# Side-chain changes in a nanobody against a thioredoxin domain-containing protein

The target, a thioredoxin domain-containing protein: MAMRIHRPREDAEFTFILGMSGVPVLAYFIGTWPKAIEPCRVMDLVVGGIADEYTGRLTAARVDIARCPAATERYGITGAPSYVLLKEGEAVAHGTGPMTIAEMREFVDGHL

The starting binder, a nanobody (VHH): EVQLVESGGGVVQPGGSLRLSCAASGFTFSERKLYWYRQAAGIERELIAYIGSYGLIYYVDSVKGRFTISRDNSENTMYLQMNSLRAEDTGLYYCARRKEGGAPIDPFSEEYFHWGQGTLVTVSS

The two are predicted to dock like this:
């Protein structure tokens, strides 16, 4: 599973991913300030596991808040880690803070 | 059945403008993302723009600022306004809609898209 989490470098790449995905996108917003680093590192593993488990039903994108300011503003992201489940570019669920894999599974399942 | 019919292509001089239309039927138009691709001779189709159901719009760098994608849901029609045309814009222009299911992301797989027939745009002096 080589491309389970997309890592857009800028807003245009994120917008491309949203347009080309044939399934819902789990957008996982990360921060690089000191308090965000460790929680976001842990969530890389959780989101990776979810992306693997939901192959063919879900695509994941790791969105850097600082590098993707338009996406951050568009989806009302105010901190990291944050999550938005997107169908056709529209947010159908919004989550904040660290999650276990079980919590993330429940978050995704409620909105697929 | 899904149908996509492009029109508006033609011959134009560099710097000129054209407006392409894509008339759609066989699906709920207002709920779907729609795409413009183009294909120059000897090259694979390339994405040039898409427009989402909820206002998301994307352009590749080579057309950004010159092309404008839009849609009219009451007419089931997507448009591409092409301004400041260049010789390298010459090609067949296709509208497309992704099929149900398929690979998560594959912008070059014809298998996962419904395609129109194409309309030819020629930019030459």

The site spans a target helix around Thr15 to Met20, the loop that follows, and nearby Arg74, Glu88 and Glu90. The binder's Lys33, Tyr35, Tyr50 and Arg98 hydrogen-bond to the target backbone around the helix end, while its Leu47, Tyr58 and Pro107 lie against target Phe16. Numbering is sequential along each chain and follows no antibody scheme.

Every structure here, and every gain, loss or tie, is computed rather than measured.

## Y58E and P107V

What happens when the starting binder takes Y58E in CDR2 and P107V in CDR3?

Predicted affinity falls, so the start remains the running best. Binder Tyr58 covers target Thr15 and Phe16, and Pro107 meets target Phe16 and Met20. A carboxylate plausibly suits this greasy patch poorly, but the candidate has no reliable pose and neither change is isolated.

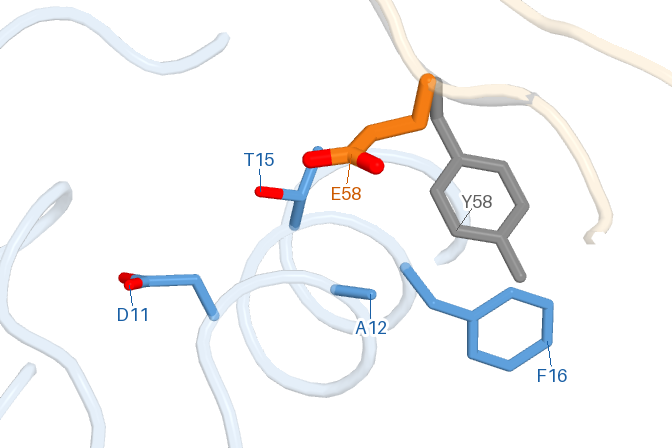
Y58E laid onto the earlier pose near target Thr15 and Phe16, with the old side chain gray, the new one orange and target residues blue. Dashes in these pictures mark polar contacts in a single prediction; the text follows the consensus of the predictions, so the two can differ.

## E31K and F108S

How does the binder fare with E31K in CDR1 and F108S in CDR3?

Predicted binding is stronger, and both changes carry forward. Binder residue 31 only grazes target Glu88 before and after, and residue 108 has no lasting contact. A positive charge near Glu88 may help at a distance, but the contacts do not explain the gain.

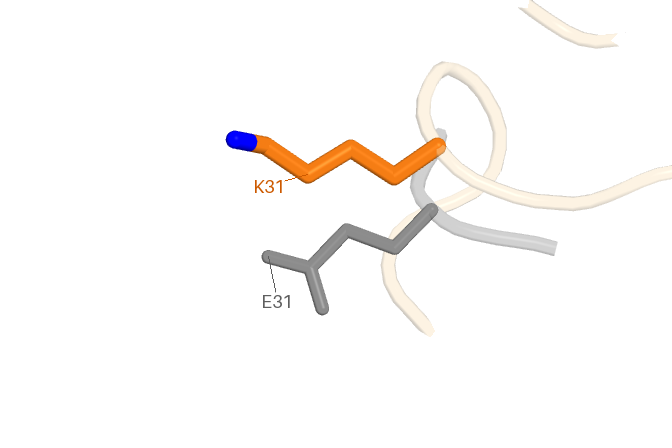
E31K, with no target residue close enough to be drawn.

## K33R and Y58F

What follows from two conservative changes, K33R in CDR1 and Y58F in CDR2?

Predicted affinity rises, making this the running best. Binder Arg33 keeps lysine's hydrogen bonds to the backbone of target Leu18, Gly19 and Ser21, and adds a salt bridge and a bond from its own backbone to target Glu88. Binder Phe58 stays on target Phe16 but leaves Thr15. Arginine's broad guanidinium group can serve several partners at once, a possible source of the gain, though either change could contribute.

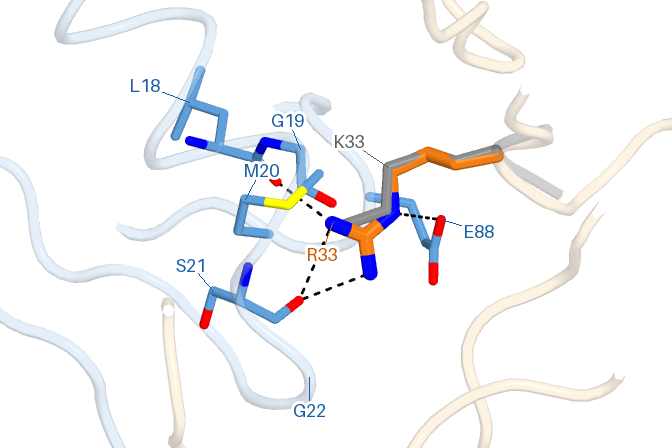
K33R beside target Leu18 to Gly22 and Glu88.

## G102S

What does adding a small side chain to CDR3 with G102S do?

The change is computed to be unfavorable. Binder residue 102 only brushes the target either way, but binder Gly101 loses its backbone hydrogen bond to target Gly22, as does Arg33 to target Glu88. Glycine may allow a loop shape that serine resists.

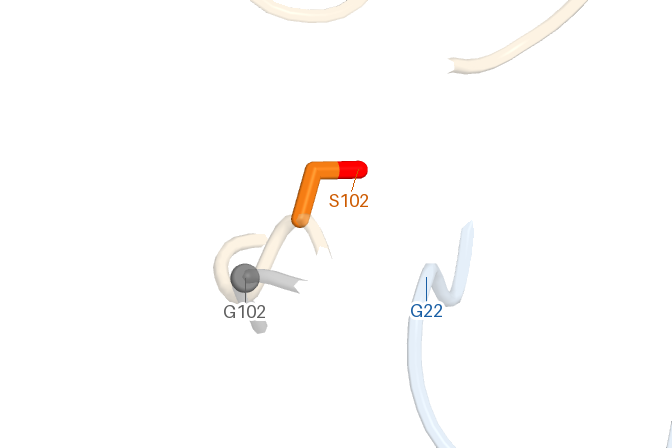
G102S near target Gly22.

## Y50F and F58P

How do Y50F and F58P, both in CDR2, compare with the running best?

Predicted binding is far weaker, and the pose is uncertain. Binder Tyr50 loses the hydroxyl that bonds to the backbone of target Thr15 and Gly19. Proline removes the aromatic ring resting on target Phe16 and may distort the binder's backbone. Either could account for the drop.

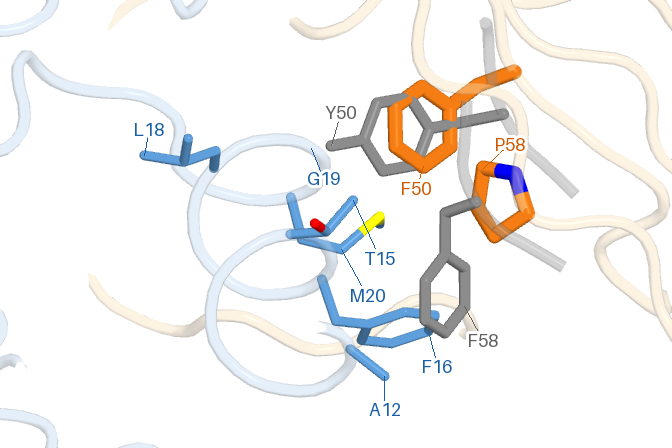
Y50F and F58P near target Thr15, Phe16 and Gly19.

## Y50T and R98L

What if Y50T is paired with R98L in CDR3?

Predicted affinity falls sharply, with no dependable placement on the target. Threonine has a hydroxyl but probably lacks the reach of binder Tyr50. Leucine's side chain cannot replace the hydrogen bond from binder Arg98 to the backbone of target Met20.

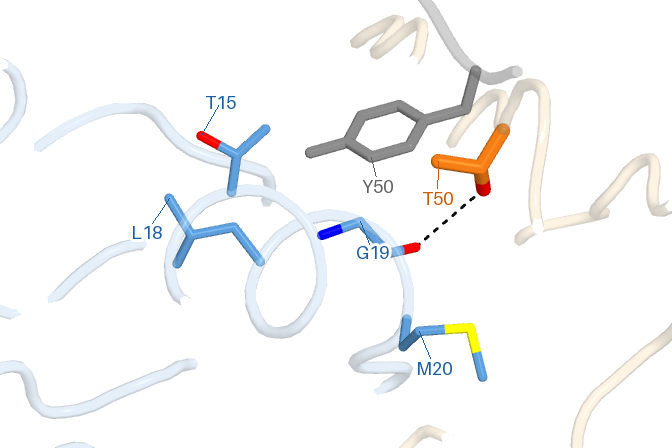
Y50T near target Thr15, Leu18, Gly19 and Met20.

## Y50H

Where does Y50H alone leave the binder?

It is computed to be highly unfavorable, and no trustworthy pose emerges. Histidine is aromatic and can donate a hydrogen bond, but it is shorter than tyrosine. This isolated change suggests that the target backbone at Thr15 and Gly19 calls for a donor held at tyrosine's full length.

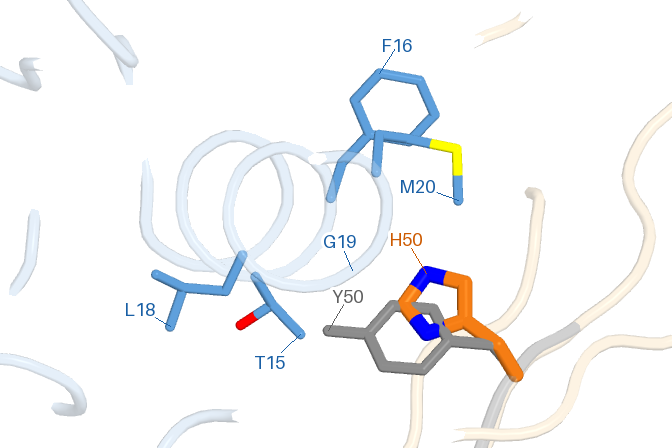
Y50H laid onto the earlier pose near target Thr15 and Gly19.

## R33K and Y54R

What comes of restoring lysine with R33K while making Y54R in CDR2?

Predicted binding is much weaker. The candidate gives up binder Arg33, with its salt bridge to target Glu88, and binder Tyr54, which lies against target Glu88 and Glu90 and hydrogen-bonds to Glu90. Both replacements are positive and the patch is acidic, so matching charge seems insufficient. The new contacts cannot be assigned reliably.

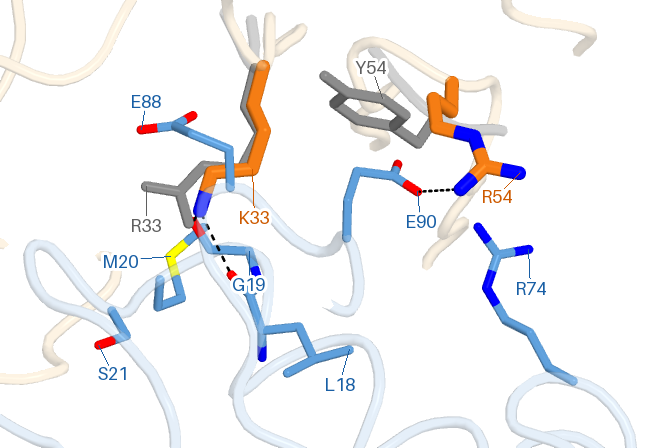
R33K and Y54R near target Gly19, Arg74, Glu88 and Glu90.

## Y54E and P107L

Which way do Y54E and P107L move the prediction?

Predicted affinity falls. Binder Glu54 loses tyrosine's contacts and places a negative charge near target Glu90, where repulsion is likely. Binder Leu107 also fails to keep proline's contact with target Phe16, so the cost may be shared.

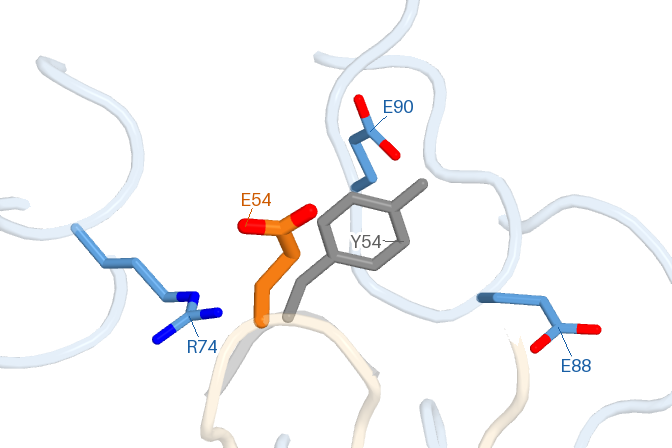
Y54E near target Arg74, Glu88 and Glu90.

## G102A

What is the effect of a single methyl group, added by G102A?

Predicted binding is weaker. As with serine, the backbone hydrogen bond between binder Gly101 and target Gly22 disappears, and here binder Leu47 also leaves target Met20. Since polar and nonpolar side chains both cost that bond, glycine's backbone freedom is probably what matters.

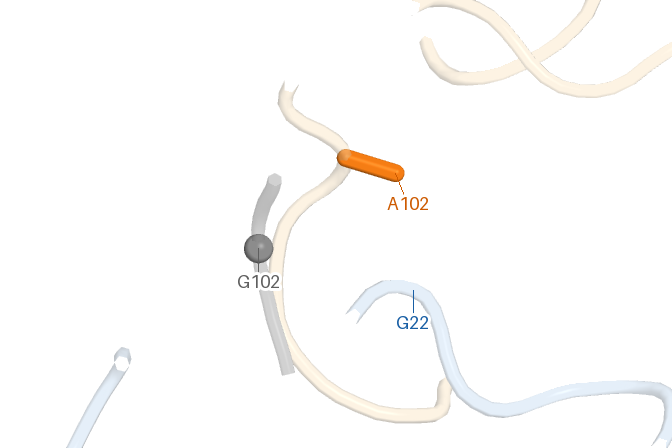
G102A near target Gly22.

## R33Y and A103L

How does a candidate carrying R33Y and, in CDR3, A103L perform?

The pair is computed to be strongly unfavorable and leaves the pose unresolved. Tyrosine lacks the charge and multiple donors that binder Arg33 offers to target Glu88 and the helix end. Binder Ala103 only skims target Gly56 and Thr59, and whether leucine fits there is unclear.

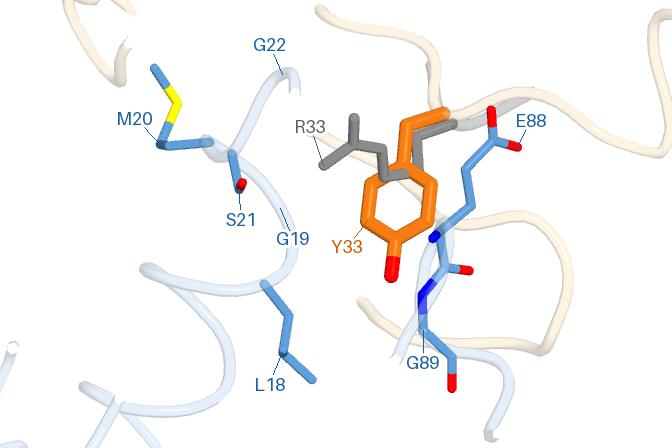
R33Y beside target Leu18 to Gly22 and Glu88.

## I105H

What happens when I105H puts a polar ring in CDR3?

Predicted affinity falls. Binder Ile105 nestles against target His6, Met20 and Ser21, whereas histidine finds no stable contact. The loop appears to shift: binder Pro104 now meets target Val23, while binder Gly101 and Pro107 lose their holds on target Gly22 and Phe16.

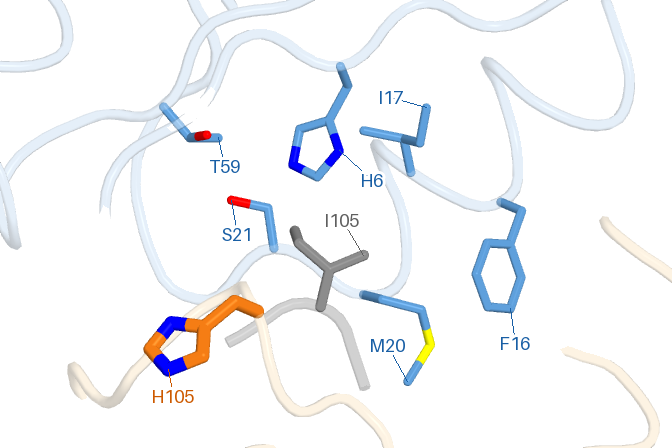
I105H near target His6, Met20 and Ser21.

## R33Y and I105S

What results from combining R33Y with I105S?

Predicted binding is far weaker, with no convincing pose. The salt bridge to target Glu88 is again impossible, and serine offers little of isoleucine's nonpolar surface. Two large losses now involve binder Tyr33, which casts suspicion on it without isolating it.

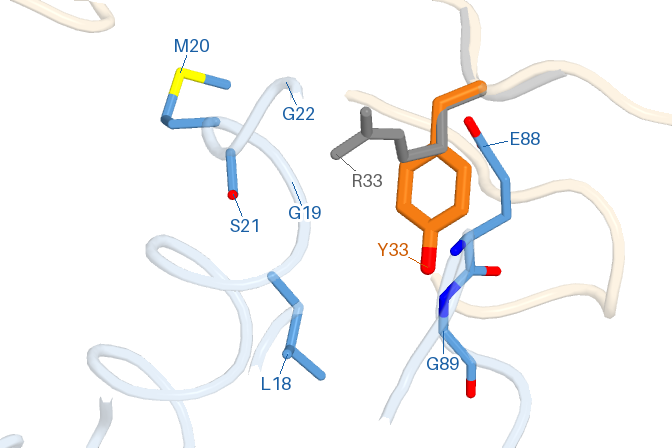
R33Y laid onto the earlier pose near target Gly19, Ser21 and Glu88.

## Y54R and I105T

How does Y54R fare alongside I105T?

Predicted affinity is about unchanged, and the running best stays. Binder Arg54 lies against target Glu90 and bonds to it through its own backbone, while binder Thr105 has no persistent contact. The salt bridge from binder Arg33 and the backbone bond from Gly101 are lost too. Attraction between Arg54 and the acidic patch might compensate, but the contacts do not readily explain the tie.

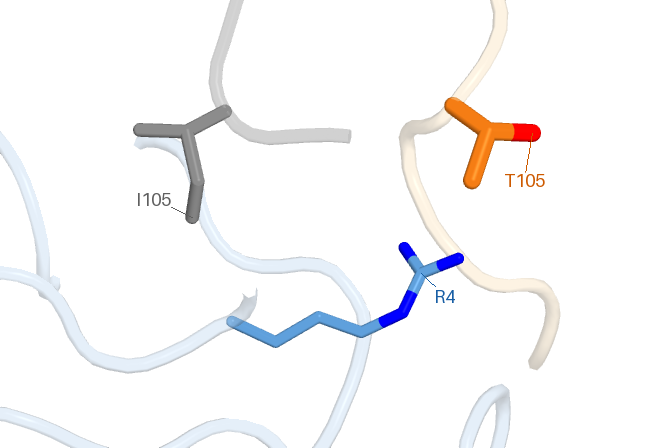
I105T near target Arg4, with the old binder laid onto the new pose.

## R33D and F58I

What do R33D and F58I do together?

Predicted affinity falls steeply, and the binder cannot be placed with confidence. In the earlier pose, aspartate would face target Glu88 and backbone carbonyls, all likely to repel it. Isoleucine remains hydrophobic but has no flat ring to set against target Phe16.

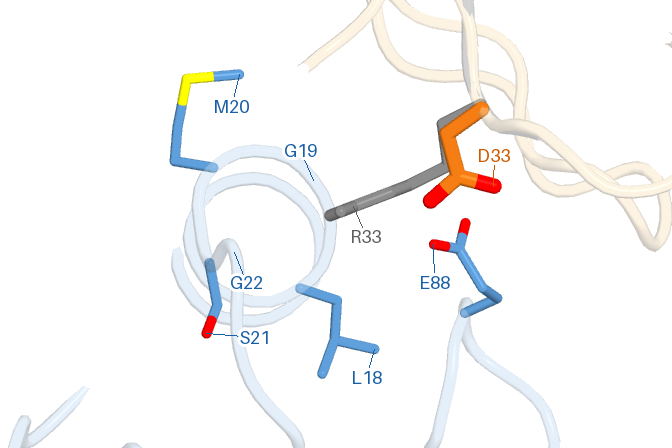
R33D laid onto the earlier pose near target Gly19, Ser21 and Glu88.

## R33H and R98K

What if two binder arginines are exchanged through R33H and R98K?

The candidate is computed to be very unfavorable, and its pose is doubtful. Both arginines bond to the target backbone where the helix ends, a place where exposed carbonyls typically welcome positive donors. Histidine is shorter and mostly neutral, and lysine has fewer donor groups, so both may serve this site less well.

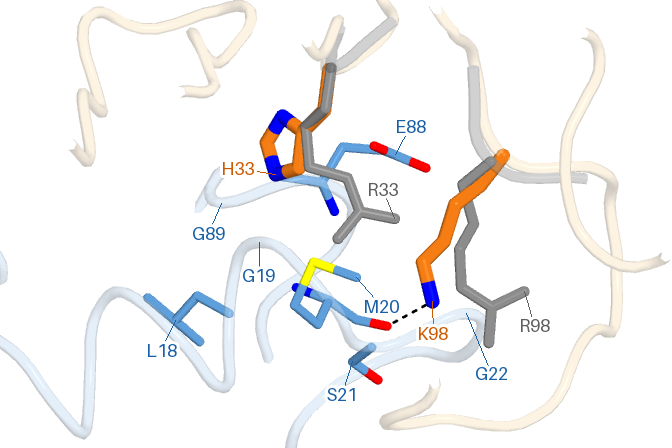
R33H and R98K beside target Leu18 to Gly22 and Glu88.

## S53T

How does the binder respond to S53T in CDR2?

Predicted binding is weaker. Serine and threonine both make only glancing contact with target Glu88, but the neighboring binder Tyr54 no longer rests on that residue. The added branch may nudge the loop out of position.

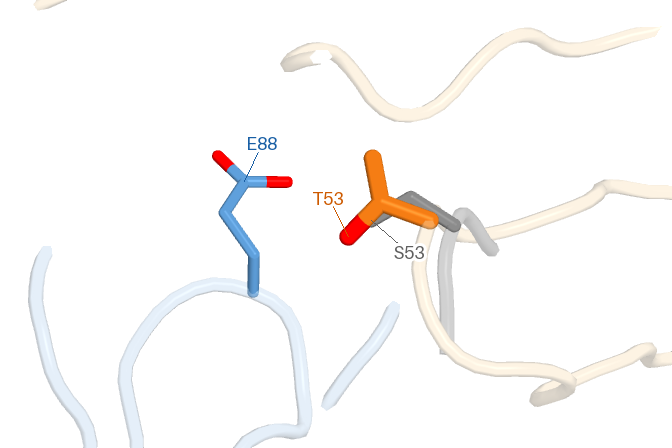
S53T near target Glu88.

## R33V and E100D

What follows when R33V and E100D shorten side chains in CDR1 and CDR3?

Predicted affinity falls a long way. Binder Val33 still touches target Glu88 and keeps its backbone bond there, but loses the salt bridge and the bonds to target Leu18, Gly19 and Ser21. Binder Asp100 loses only a faint contact with target Gly22. Elsewhere binder Tyr50 gains contacts while Tyr54 and Leu56 lose some. The missing arginine is the likelier cause, though it is not tested alone.

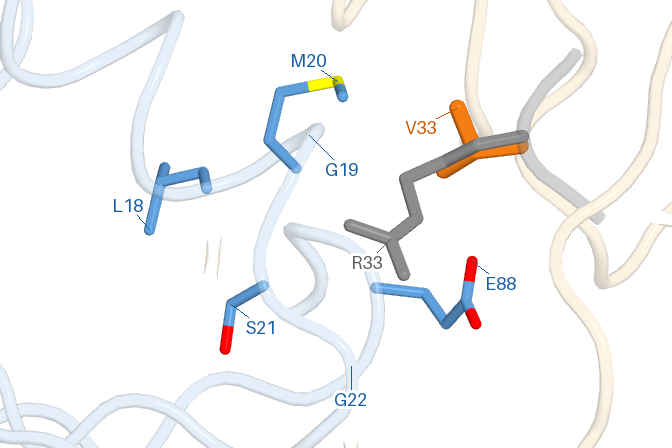
R33V beside target Leu18 to Gly22 and Glu88.

## P104D

What does replacing a CDR3 proline with an acid, P104D, bring?

Predicted affinity rises sharply, and the change is kept. Binder residue 104 scarcely reaches target Met20 in either form, but binder Ala103 now settles against target Gly56. Removing proline's constraint may let the loop sit better, although that contact hardly explains so large a gain.

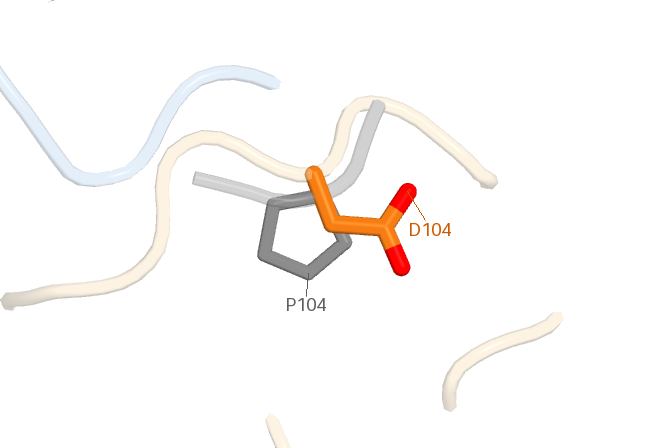
P104D, with no target residue close enough to be drawn.

## The overall best and what the target wants

The best candidate carries E31K, K33R, Y58F, P104D and F108S. Its predicted binding is far stronger than the start's, and its interface is modelled with confidence.

Its sequence: EVQLVESGGGVVQPGGSLRLSCAASGFTFSKRRLYWYRQAAGIERELIAYIGSYGLIFYVDSVKGRFTISRDNSENTMYLQMNSLRAEDTGLYYCARRKEGGADIDPSSEEYFHWGQGTLVTVSS

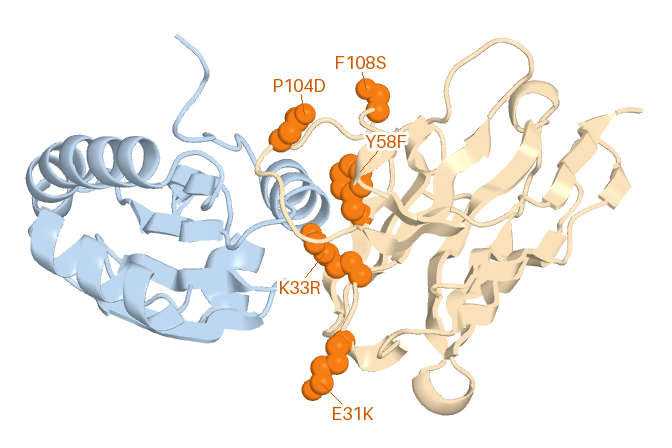
The whole final complex, with the target pale blue, the binder pale orange and side chains that differ from the start as orange spheres.

The predictions favor a binder that surrounds the end of the target helix with hydrogen-bond donors: arginines at binder positions 33 and 98, and tyrosines at 35 and 50. Of these, only Tyr50 is tested alone, and Tyr35 is never varied. Positive charge suits target Glu88, which forms salt bridges with binder Arg32 and Arg33 in the final model.

Around this polar center, the predictions favor nonpolar cover. Binder Leu47, Phe58 and Pro107 meet target Phe16, binder Leu56 meets target Thr15 and Leu18, and binder Ile105 meets target Met20. Binder Tyr54 lies over target Glu88 and Glu90, although arginine there, paired with Thr105, does about as well. In CDR3, glycine is preferred at 102 and aspartate over proline at 104, probably for the loop shape they allow.

The predictions argue against shortening binder Tyr50, placing neutral or acidic residues at 33, bringing an acid close to target Glu90, and adding bulk at binder positions 53 or 102.